A lysine sits among greasy side chains on the face of the target studied here, offering a positive charge in the middle of a surface that otherwise favors hydrophobic packing. The target is a cupin domain-containing protein from Pseudomonas, and the binder is a minibinder of 65 residues. All structures and binding effects described here are computed, not measured, and they could be wrong.

Target sequence: MALKHAGSGEVIELLPTMTTSTQISQALICAPRLEVMRLVLEAGKIIPVHSVAGPLTIQCLQGCVEVEAEGIWQSLHEHQLMFVAEGVEHALQTKVDAIVLVTLIRLQHSD

Starting design: MTPIELVRAAIGEFGKVVSETVIADEKRNVYTVKFELESGIKKQAFYDYDKEKNTVELLFIFRIN

Co-folded model of the target and the binder:
Amino acid sequence: MALKHAGSGEVIELLPTMTTSTQISQALICAPRLEVMRLVLEAGKIIPVHSVAGPLTIQCLQGCVEVEAEGIWQSLHEHQLMFVAEGVEHALQTKVDAIVLVTLIRLQHSD
Amino acid sequence: MTPIELVRAAIGEFGKVVSETVIADEKRNVYTVKFELESGIKKQAFYDYDKEKNTVELLFIFRIN
Repeated sequence: MALKHAGSGEVIELLPTMTTSTQISQALICAPRLEVMRLVLEAGKIIPVHSVAGPLTIQCLQGCVEVEAEGIWQSLHEHQLMFVAEGVEHALQTKVDAIVLVTLIRLQHSD
Repeated sequence: MTPIELVRAAIGEFGKVVSETVIADEKRNVYTVKFELESGIKKQAFYDYDKEKNTVELLFIFRIN
């Protein structure tokens, strides 16, 4: 059995009150053209440079995450969101604990 | 188990894996894996290796096809 994901119309708690269930990053939505993942990143984590075949947003829910895109490192604080265009390389790192929401649009060629 | 073996075991949670390639950054303790599931779905994931616990933790995953 694969990952547990929210169904259409189901409410997701992005910042659960506790604890061990949020120690790791988790996919919340996995639909044909849409992926939503909540990242739980302790201070000192690095997601190396990469790109995706679709546009995405990176939103800080808690703490602060450093994001490199378009040749510039920027701090993304609570209530802030960064758009990353399709194919643009980006990297993330944390200097403090952070919870981050990533929404990916996947361009399908299966038609 | 080595960190690469731990990653290979961990990606099994996403389904039956038919192939994988792991790239290690041992200096940063980050392991990048690209893998294909039996369904034909391909994914890329980043794992953090904790030397003291000898465990890997999923940092981020996304579908690449």

The lysine is Lys45 of the target. Around it lie the target's Leu41, Ile46 and Ile47, with Met37 and Leu39 nearby and His50 and Val52 further along. In the modelled complex, the starting binder meets this surface mainly with two strands. Its Asp48 and Glu57 both form salt bridges with Lys45, while its Leu59 packs against Leu41, Lys45 and Ile47. Binder residues Phe46, Phe60 and Phe62 supply aromatic surface. The starting design is the first working design, and each mutation is judged against the working design of the moment.

The first design carries L59Y, in the strand that crosses the middle of the site. It is predicted to bind more weakly, so Leu59 stays. Leucine packs on the target's Leu41, Lys45 and Ile47, and its backbone hydrogen-bonds to Ser25. The model settles on no clear placement for Tyr59; a larger, more polar side chain probably suits this greasy spot less well.

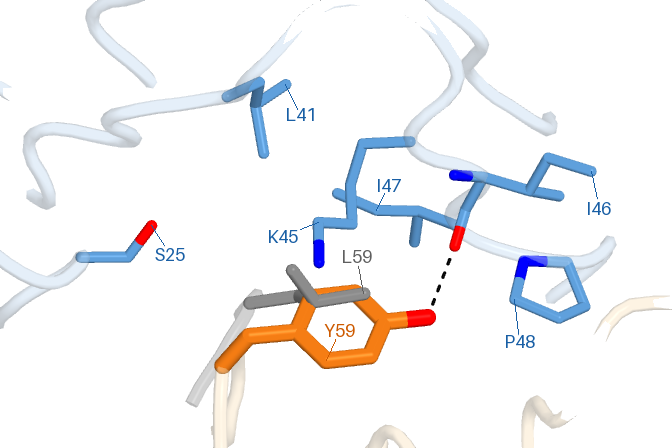
Close-up of L59Y, with the old side chain in gray, the new one in orange and target residues including Ser25, Leu41, Lys45 and Ile47 in blue. Here and below, any dashes link polar atoms that lie close in one sampled model; the text goes by what most predictions agree on, which may be fewer bonds.

The next design combines D48Y/L59F. The predicted effect is negative, and neither mutation is kept. Asp48 gives up its salt bridge with the target's Lys45, and Leu59 gives way to a bulkier ring. Neither new side chain is placed with confidence, and the pair cannot show which change does the harm.

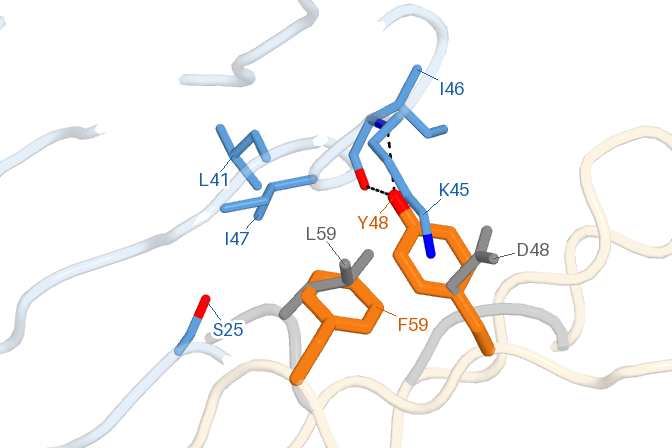
Close-up of L59F from the design D48Y/L59F, with target residues Ser25, Leu41, Lys45, Ile46 and Ile47.

F46I replaces an aromatic residue on the neighboring strand. This design falls far behind in the prediction, and the working design is unchanged. Phe46 packs on the target's Ile47, Pro48 and His50, whereas Ile46 has no reliable modelled position. Isoleucine is still hydrophobic, so the likely loss is the ring's broad, flat surface.

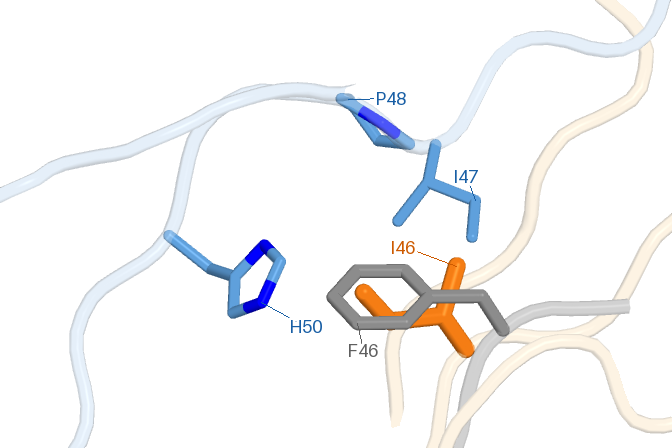
Close-up of F46I, with target residues Ile47, Pro48 and His50.

Q44E/L59R puts charge at two positions at once. The combination is predicted to be very harmful and is dropped. Gln44 makes only a glancing contact with the target's His50, while Leu59 is well packed. The model is unsure where either replacement goes. An arginine at 59 would bring positive charge close to Lys45, a plausible source of trouble, though the design does not separate the two mutations.

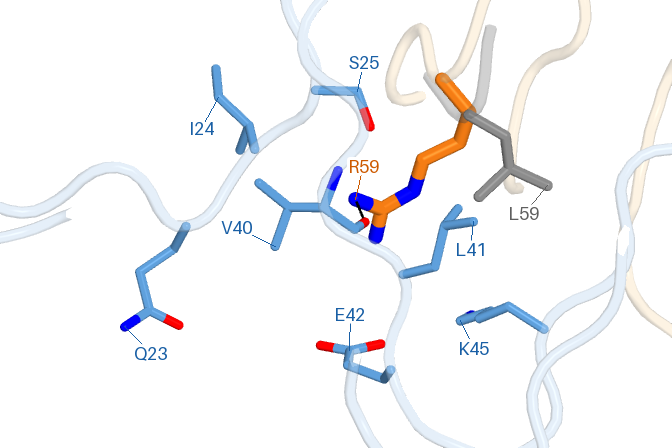
Close-up of L59R from the design Q44E/L59R, with target residues including Ser25, Leu41, Glu42 and Lys45.

E13D shortens an acidic side chain on the binder's first helix. It is predicted to be harmless, making no real difference, and Glu13 is retained. Glu13 rests on the target's Leu3; Asp13 makes no lasting contact, while the binder's Phe62 picks up packing on Leu104. The contact at the helix is probably worth little.

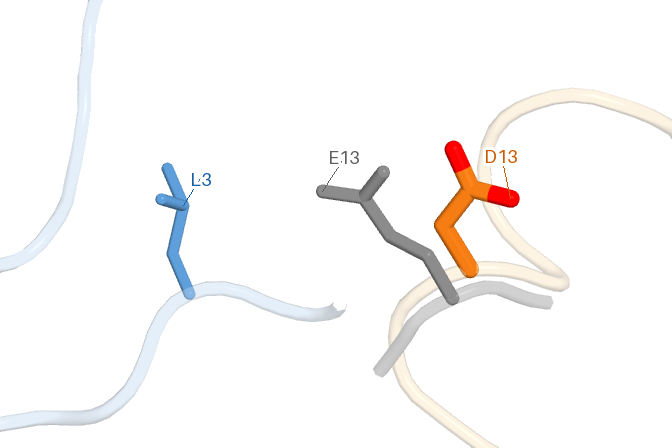
Close-up of E13D, with target residue Leu3.

T32V swaps a hydroxyl for a methyl group on the binder's second strand. It underperforms in silico, and Thr32 stays. Thr32 only grazes the target's Pro48, and Val32 has no dependable placement, so the contacts do not explain the loss.

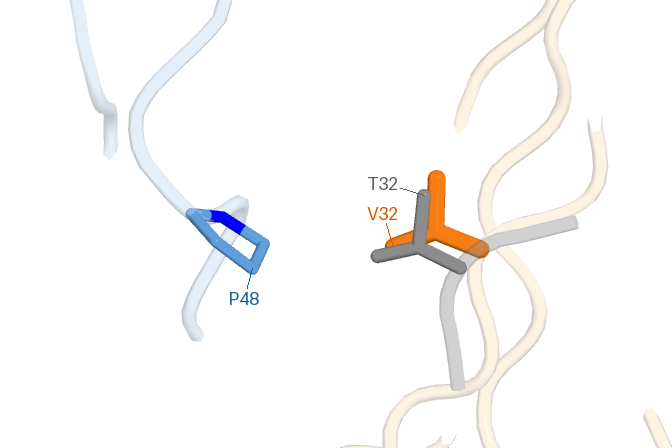
Close-up of T32V, with target residue Pro48.

F62N exchanges an aromatic side chain for a small polar one. The design is predicted to bind more weakly, and Phe62 is kept. Phe62 packs on the target's His50 and Val52; the pose of Asn62 is uncertain. Asparagine has far less hydrophobic surface to offer there, which probably accounts for the drop.

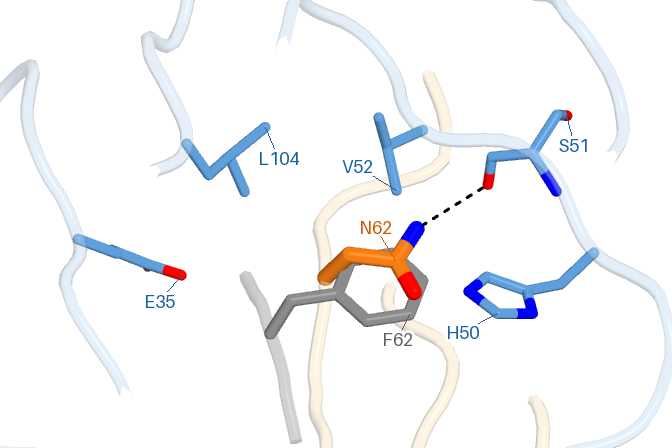
Close-up of F62N, with target residues including His50, Ser51, Val52 and Leu104.

F46Y/F62Y adds a hydroxyl to each of two phenylalanines. In the prediction it comes out far behind, and both phenylalanines remain. They pack along the target's Ile47, Pro48, His50 and Val52, and neither tyrosine is confidently positioned. Aromaticity is preserved, so the added polarity may be what costs, but the pair does not say at which position.

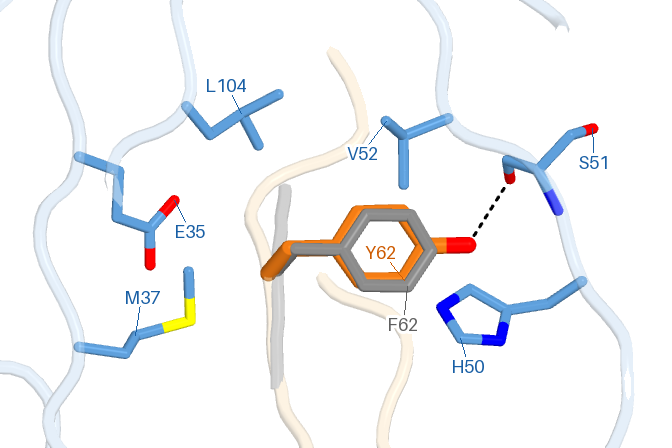
Close-up of F62Y from the design F46Y/F62Y, with target residues including Met37, His50, Val52 and Leu104.

L59A cuts the central leucine down to a single methyl group. The predicted effect is negative, and leucine is restored. Ala59 has no firm modelled pose, and it is too small to replace leucine's packing on the target's Leu41, Lys45 and Ile47.

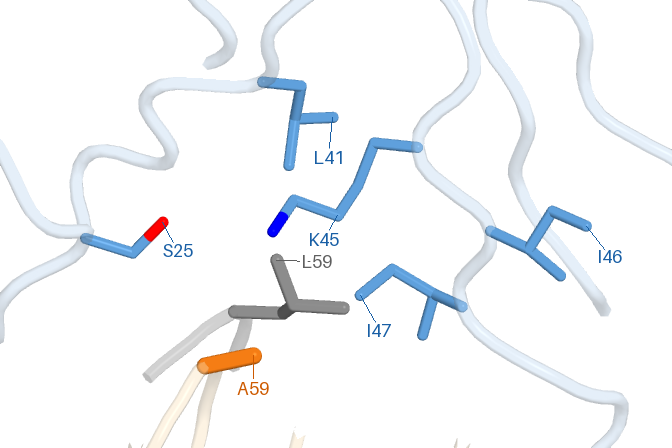
Close-up of L59A, with target residues Ser25, Leu41, Lys45, Ile46 and Ile47.

V30L lengthens a hydrophobic side chain on the second strand. It is predicted to be harmful, so Val30 stays. Leu30 still packs on the target's Pro48, as valine does, but contacts elsewhere disappear: binder Phe14 on target Leu3, binder Leu59 on target Leu41, and the backbone hydrogen bond from binder Arg63 to target Glu35. The extra bulk may shift the binder slightly.

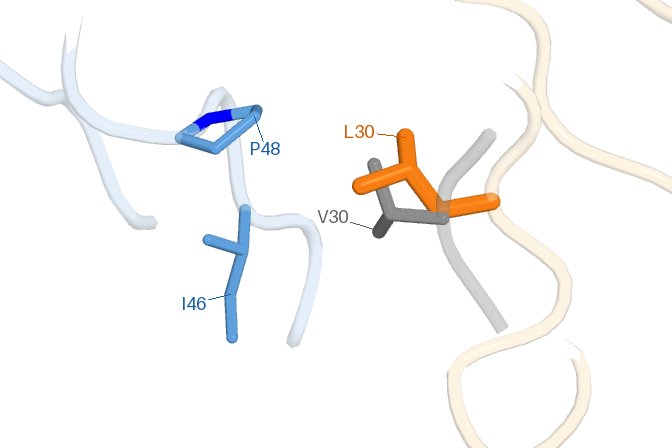
Close-up of V30L, with target residues Ile46 and Pro48.

E57Q removes a negative charge while keeping nearly the same shape. It outperforms the working design in silico and is carried forward. Glu57 packs on the target's Ile24 and forms a salt bridge with Lys45; Gln57 only brushes Gln23 and Ile24. Phe62 gains packing on Leu104, while Phe14 loses Leu3. The gain comes despite a lost salt bridge, perhaps because a neutral side chain is less costly to bury.

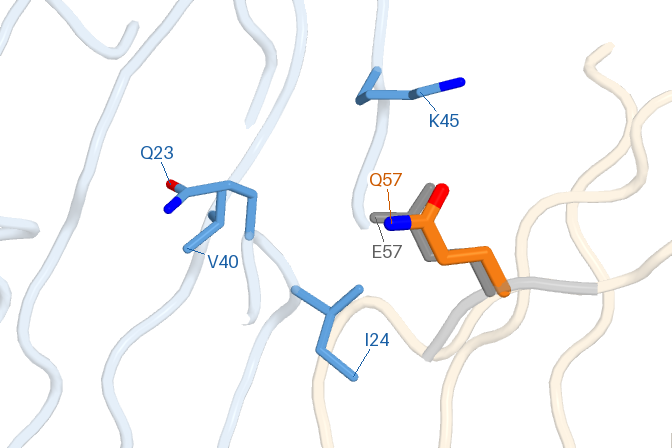
Close-up of E57Q, with target residues Gln23, Ile24, Val40 and Lys45.

R28N, in a binder loop, trades a long charged side chain for a short neutral one. The predicted effect is neutral, and Arg28 is kept. Both residues pack on the target's Ile46, so the positive charge seems to matter little here.

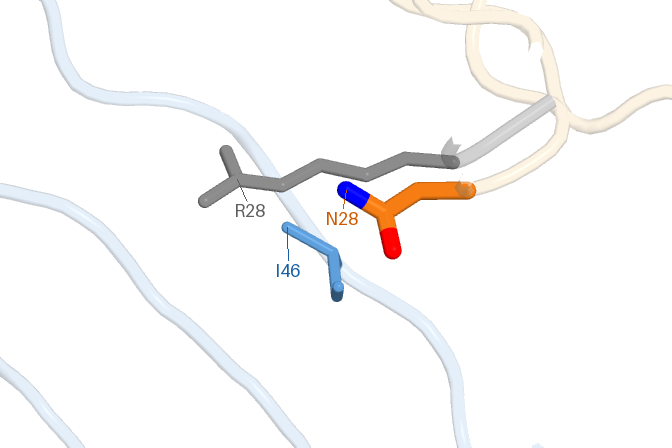
Close-up of R28N, with target residue Ile46.

L59W brings the largest natural side chain to the center of the site. It is predicted to bind much more weakly and is set aside. Leucine's contacts with Leu41, Lys45 and Ile47 give way to an unsettled Trp59, most simply because the side chain is too big.

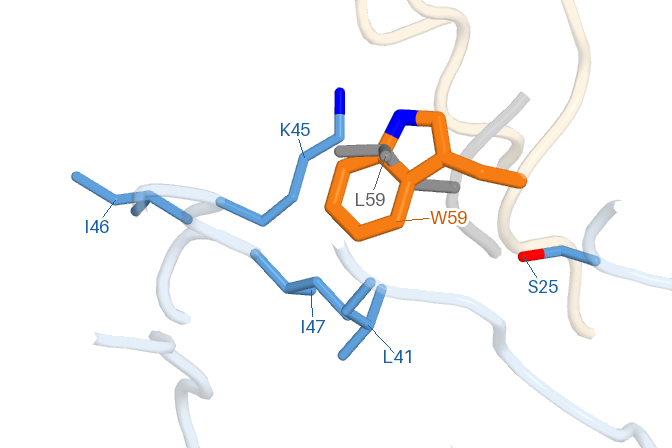
Close-up of L59W, with target residues Ser25, Leu41, Lys45, Ile46 and Ile47.

F62Y now appears alone. It comes out behind in the prediction, and Phe62 remains. Tyr62 keeps its packing on the target's His50 and Val52, and its side chain even hydrogen-bonds to the backbone of Ser51, but packing on Leu104 is gone. The new hydrogen bond apparently does not repay the cost of a polar group in this greasy setting.

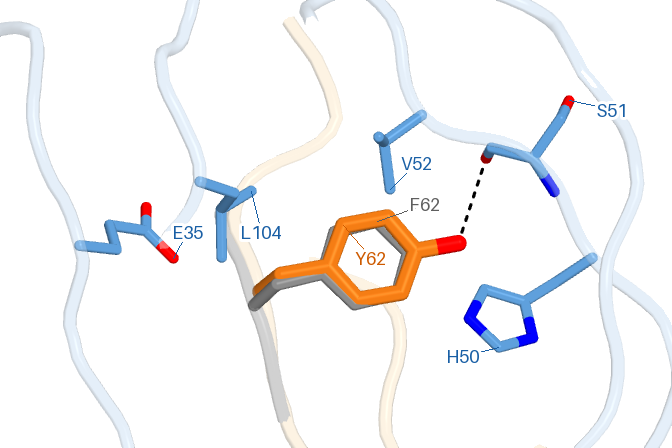
Close-up of F62Y, with target residues including His50, Ser51, Val52 and Leu104.

F60M replaces a rigid ring with a flexible, unbranched side chain. This design is predicted to bind more tightly, and Met60 joins Gln57 in the working design. Phe60 touches the target's Met37, Leu39, Ile47, His50 and Val102; Met60 keeps the first three. Fewer contacts accompany a better prediction, possibly because methionine adapts more easily to the surface.

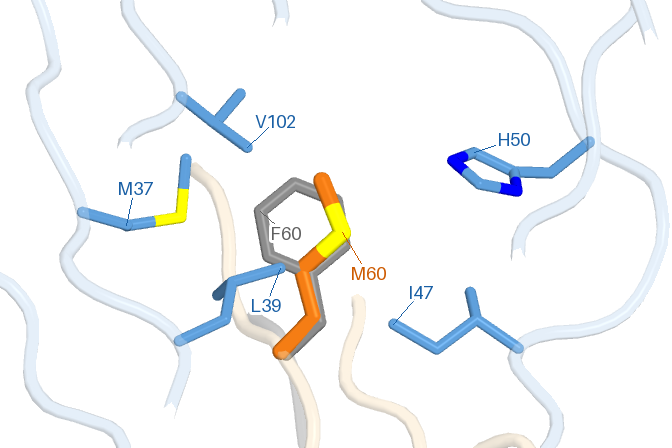
Close-up of F60M, with target residues Met37, Leu39, Ile47, His50 and Val102.

L59F is now tested without a partner. It is predicted to be very harmful, and Leu59 is kept. The model finds no secure position for Phe59. Because phenylalanine is hydrophobic, polarity cannot be the fault; its size and shape are the likelier problem.

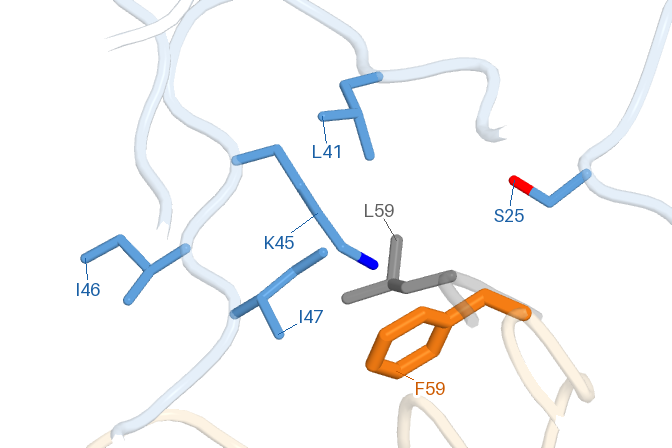
Close-up of L59F, with target residues Ser25, Leu41, Lys45, Ile46 and Ile47.

F14Y/I61V joins a helix mutation to one in the fourth strand. Together they are predicted to be harmless, with no clear gain, and neither is adopted. Tyr14 loses Phe14's contact with the target's Leu3, while Val61 packs on Met37, which Ile61 only skims. These small changes may offset each other or simply not matter.

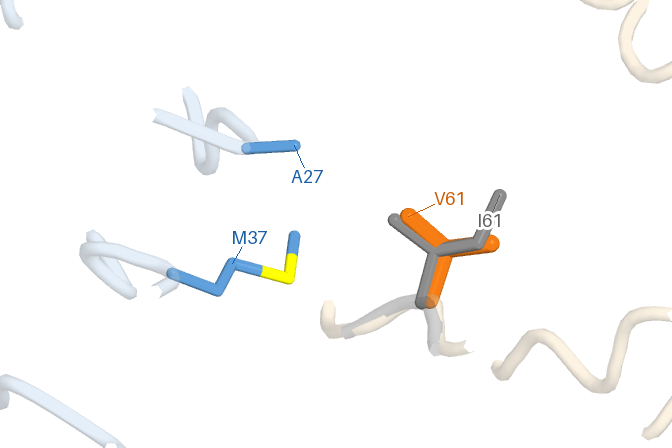
Close-up of I61V from the design F14Y/I61V, with target residues Ala27 and Met37.

D48H/I61A changes an acidic residue and trims a hydrophobic one. The pair is predicted to be helpful, and both mutations are carried forward. His48 still packs on the target's Lys45 but without Asp48's salt bridge, and Ala61 makes only slight contact with Glu35 and Met37. Elsewhere, binder Lys43 gains a salt bridge with target Glu35. That new pairing may contribute, but the credit cannot be divided between the two mutations.

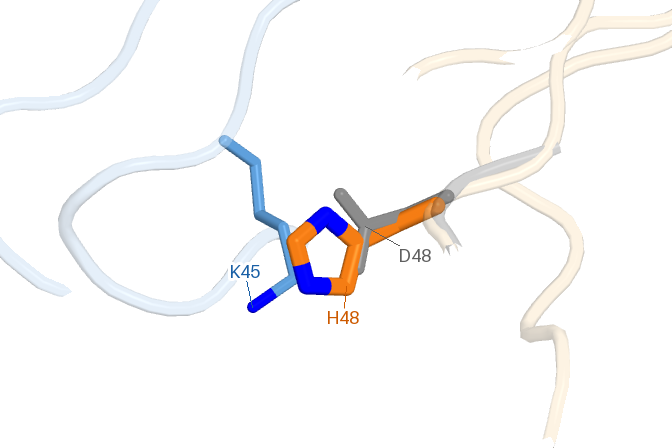
Close-up of D48H from the design D48H/I61A, with target residue Lys45.

L59M puts a flexible hydrophobic side chain at the central position. It is predicted to be far weaker, and leucine stays. Met59 does pack, on the target's Leu41, Ile46 and Ile47, but contact with Lys45 is lost, and the backbone hydrogen bond to Ser25 passes to binder Leu58. Gln57 gains a hydrogen bond to Lys45, and Val30 loses Ile46. The strand may be settling differently, at a net cost.

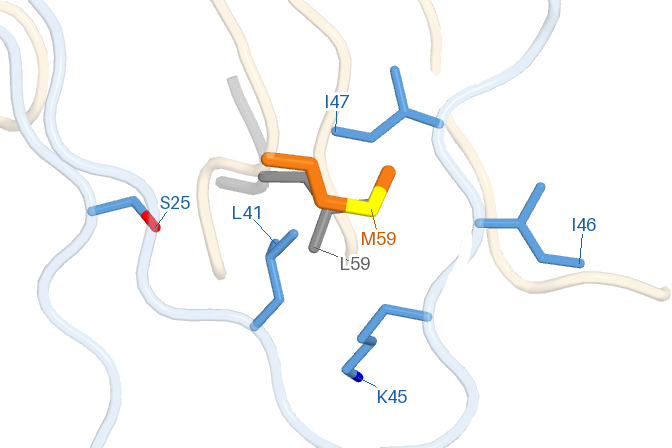
Close-up of L59M, with target residues Ser25, Leu41, Lys45, Ile46 and Ile47.

The best design therefore carries E57Q, F60M, D48H and I61A, and is predicted to bind far more tightly than the starting design.

Final design: MTPIELVRAAIGEFGKVVSETVIADEKRNVYTVKFELESGIKKQAFYHYDKEKNTVQLLMAFRIN

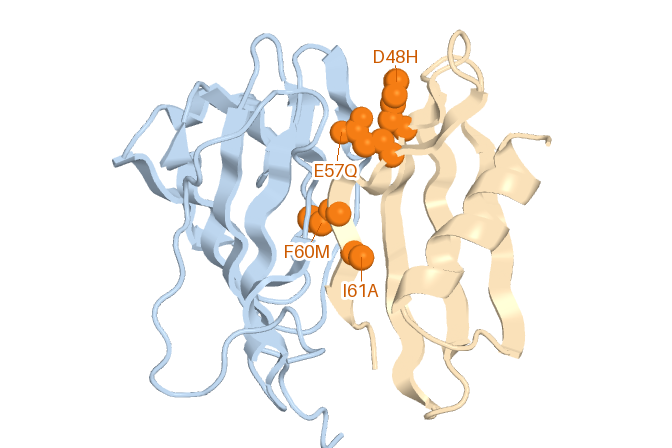
The whole final complex, with the target in pale blue, the binder in pale orange and the side chains that differ from the start as orange spheres.

What does this target want from a binder? The predictions favor a well-fitted hydrophobic core with few charges around it. Position 59 is the strictest: leucine packs on the target's Leu41, Lys45 and Ile47, and every replacement tried there, whether smaller, larger, charged or flexible, belongs to a design predicted to be worse. Position 46 calls for phenylalanine against Ile47, Pro48 and His50; isoleucine fails badly, while tyrosine was tried only alongside a second mutation. Position 62 also favors phenylalanine, since asparagine and tyrosine each fall behind alone. Position 60 prefers methionine to phenylalanine, so more aromatic surface is not always better.

Lys45 tempts a designer to surround it with acids, yet the predictions favor neutral glutamine over glutamate at 57, where the final model shows a hydrogen bond to Glu42. Histidine at 48 is also favored over aspartate, though only together with alanine at 61. Valine at 30 and threonine at 32 are best left alone, while positions 13 and 28 tolerate the changes tried. The things to avoid are altering Leu59, adding polar groups to Phe62, and assuming that an extra salt bridge or hydrogen bond must improve binding.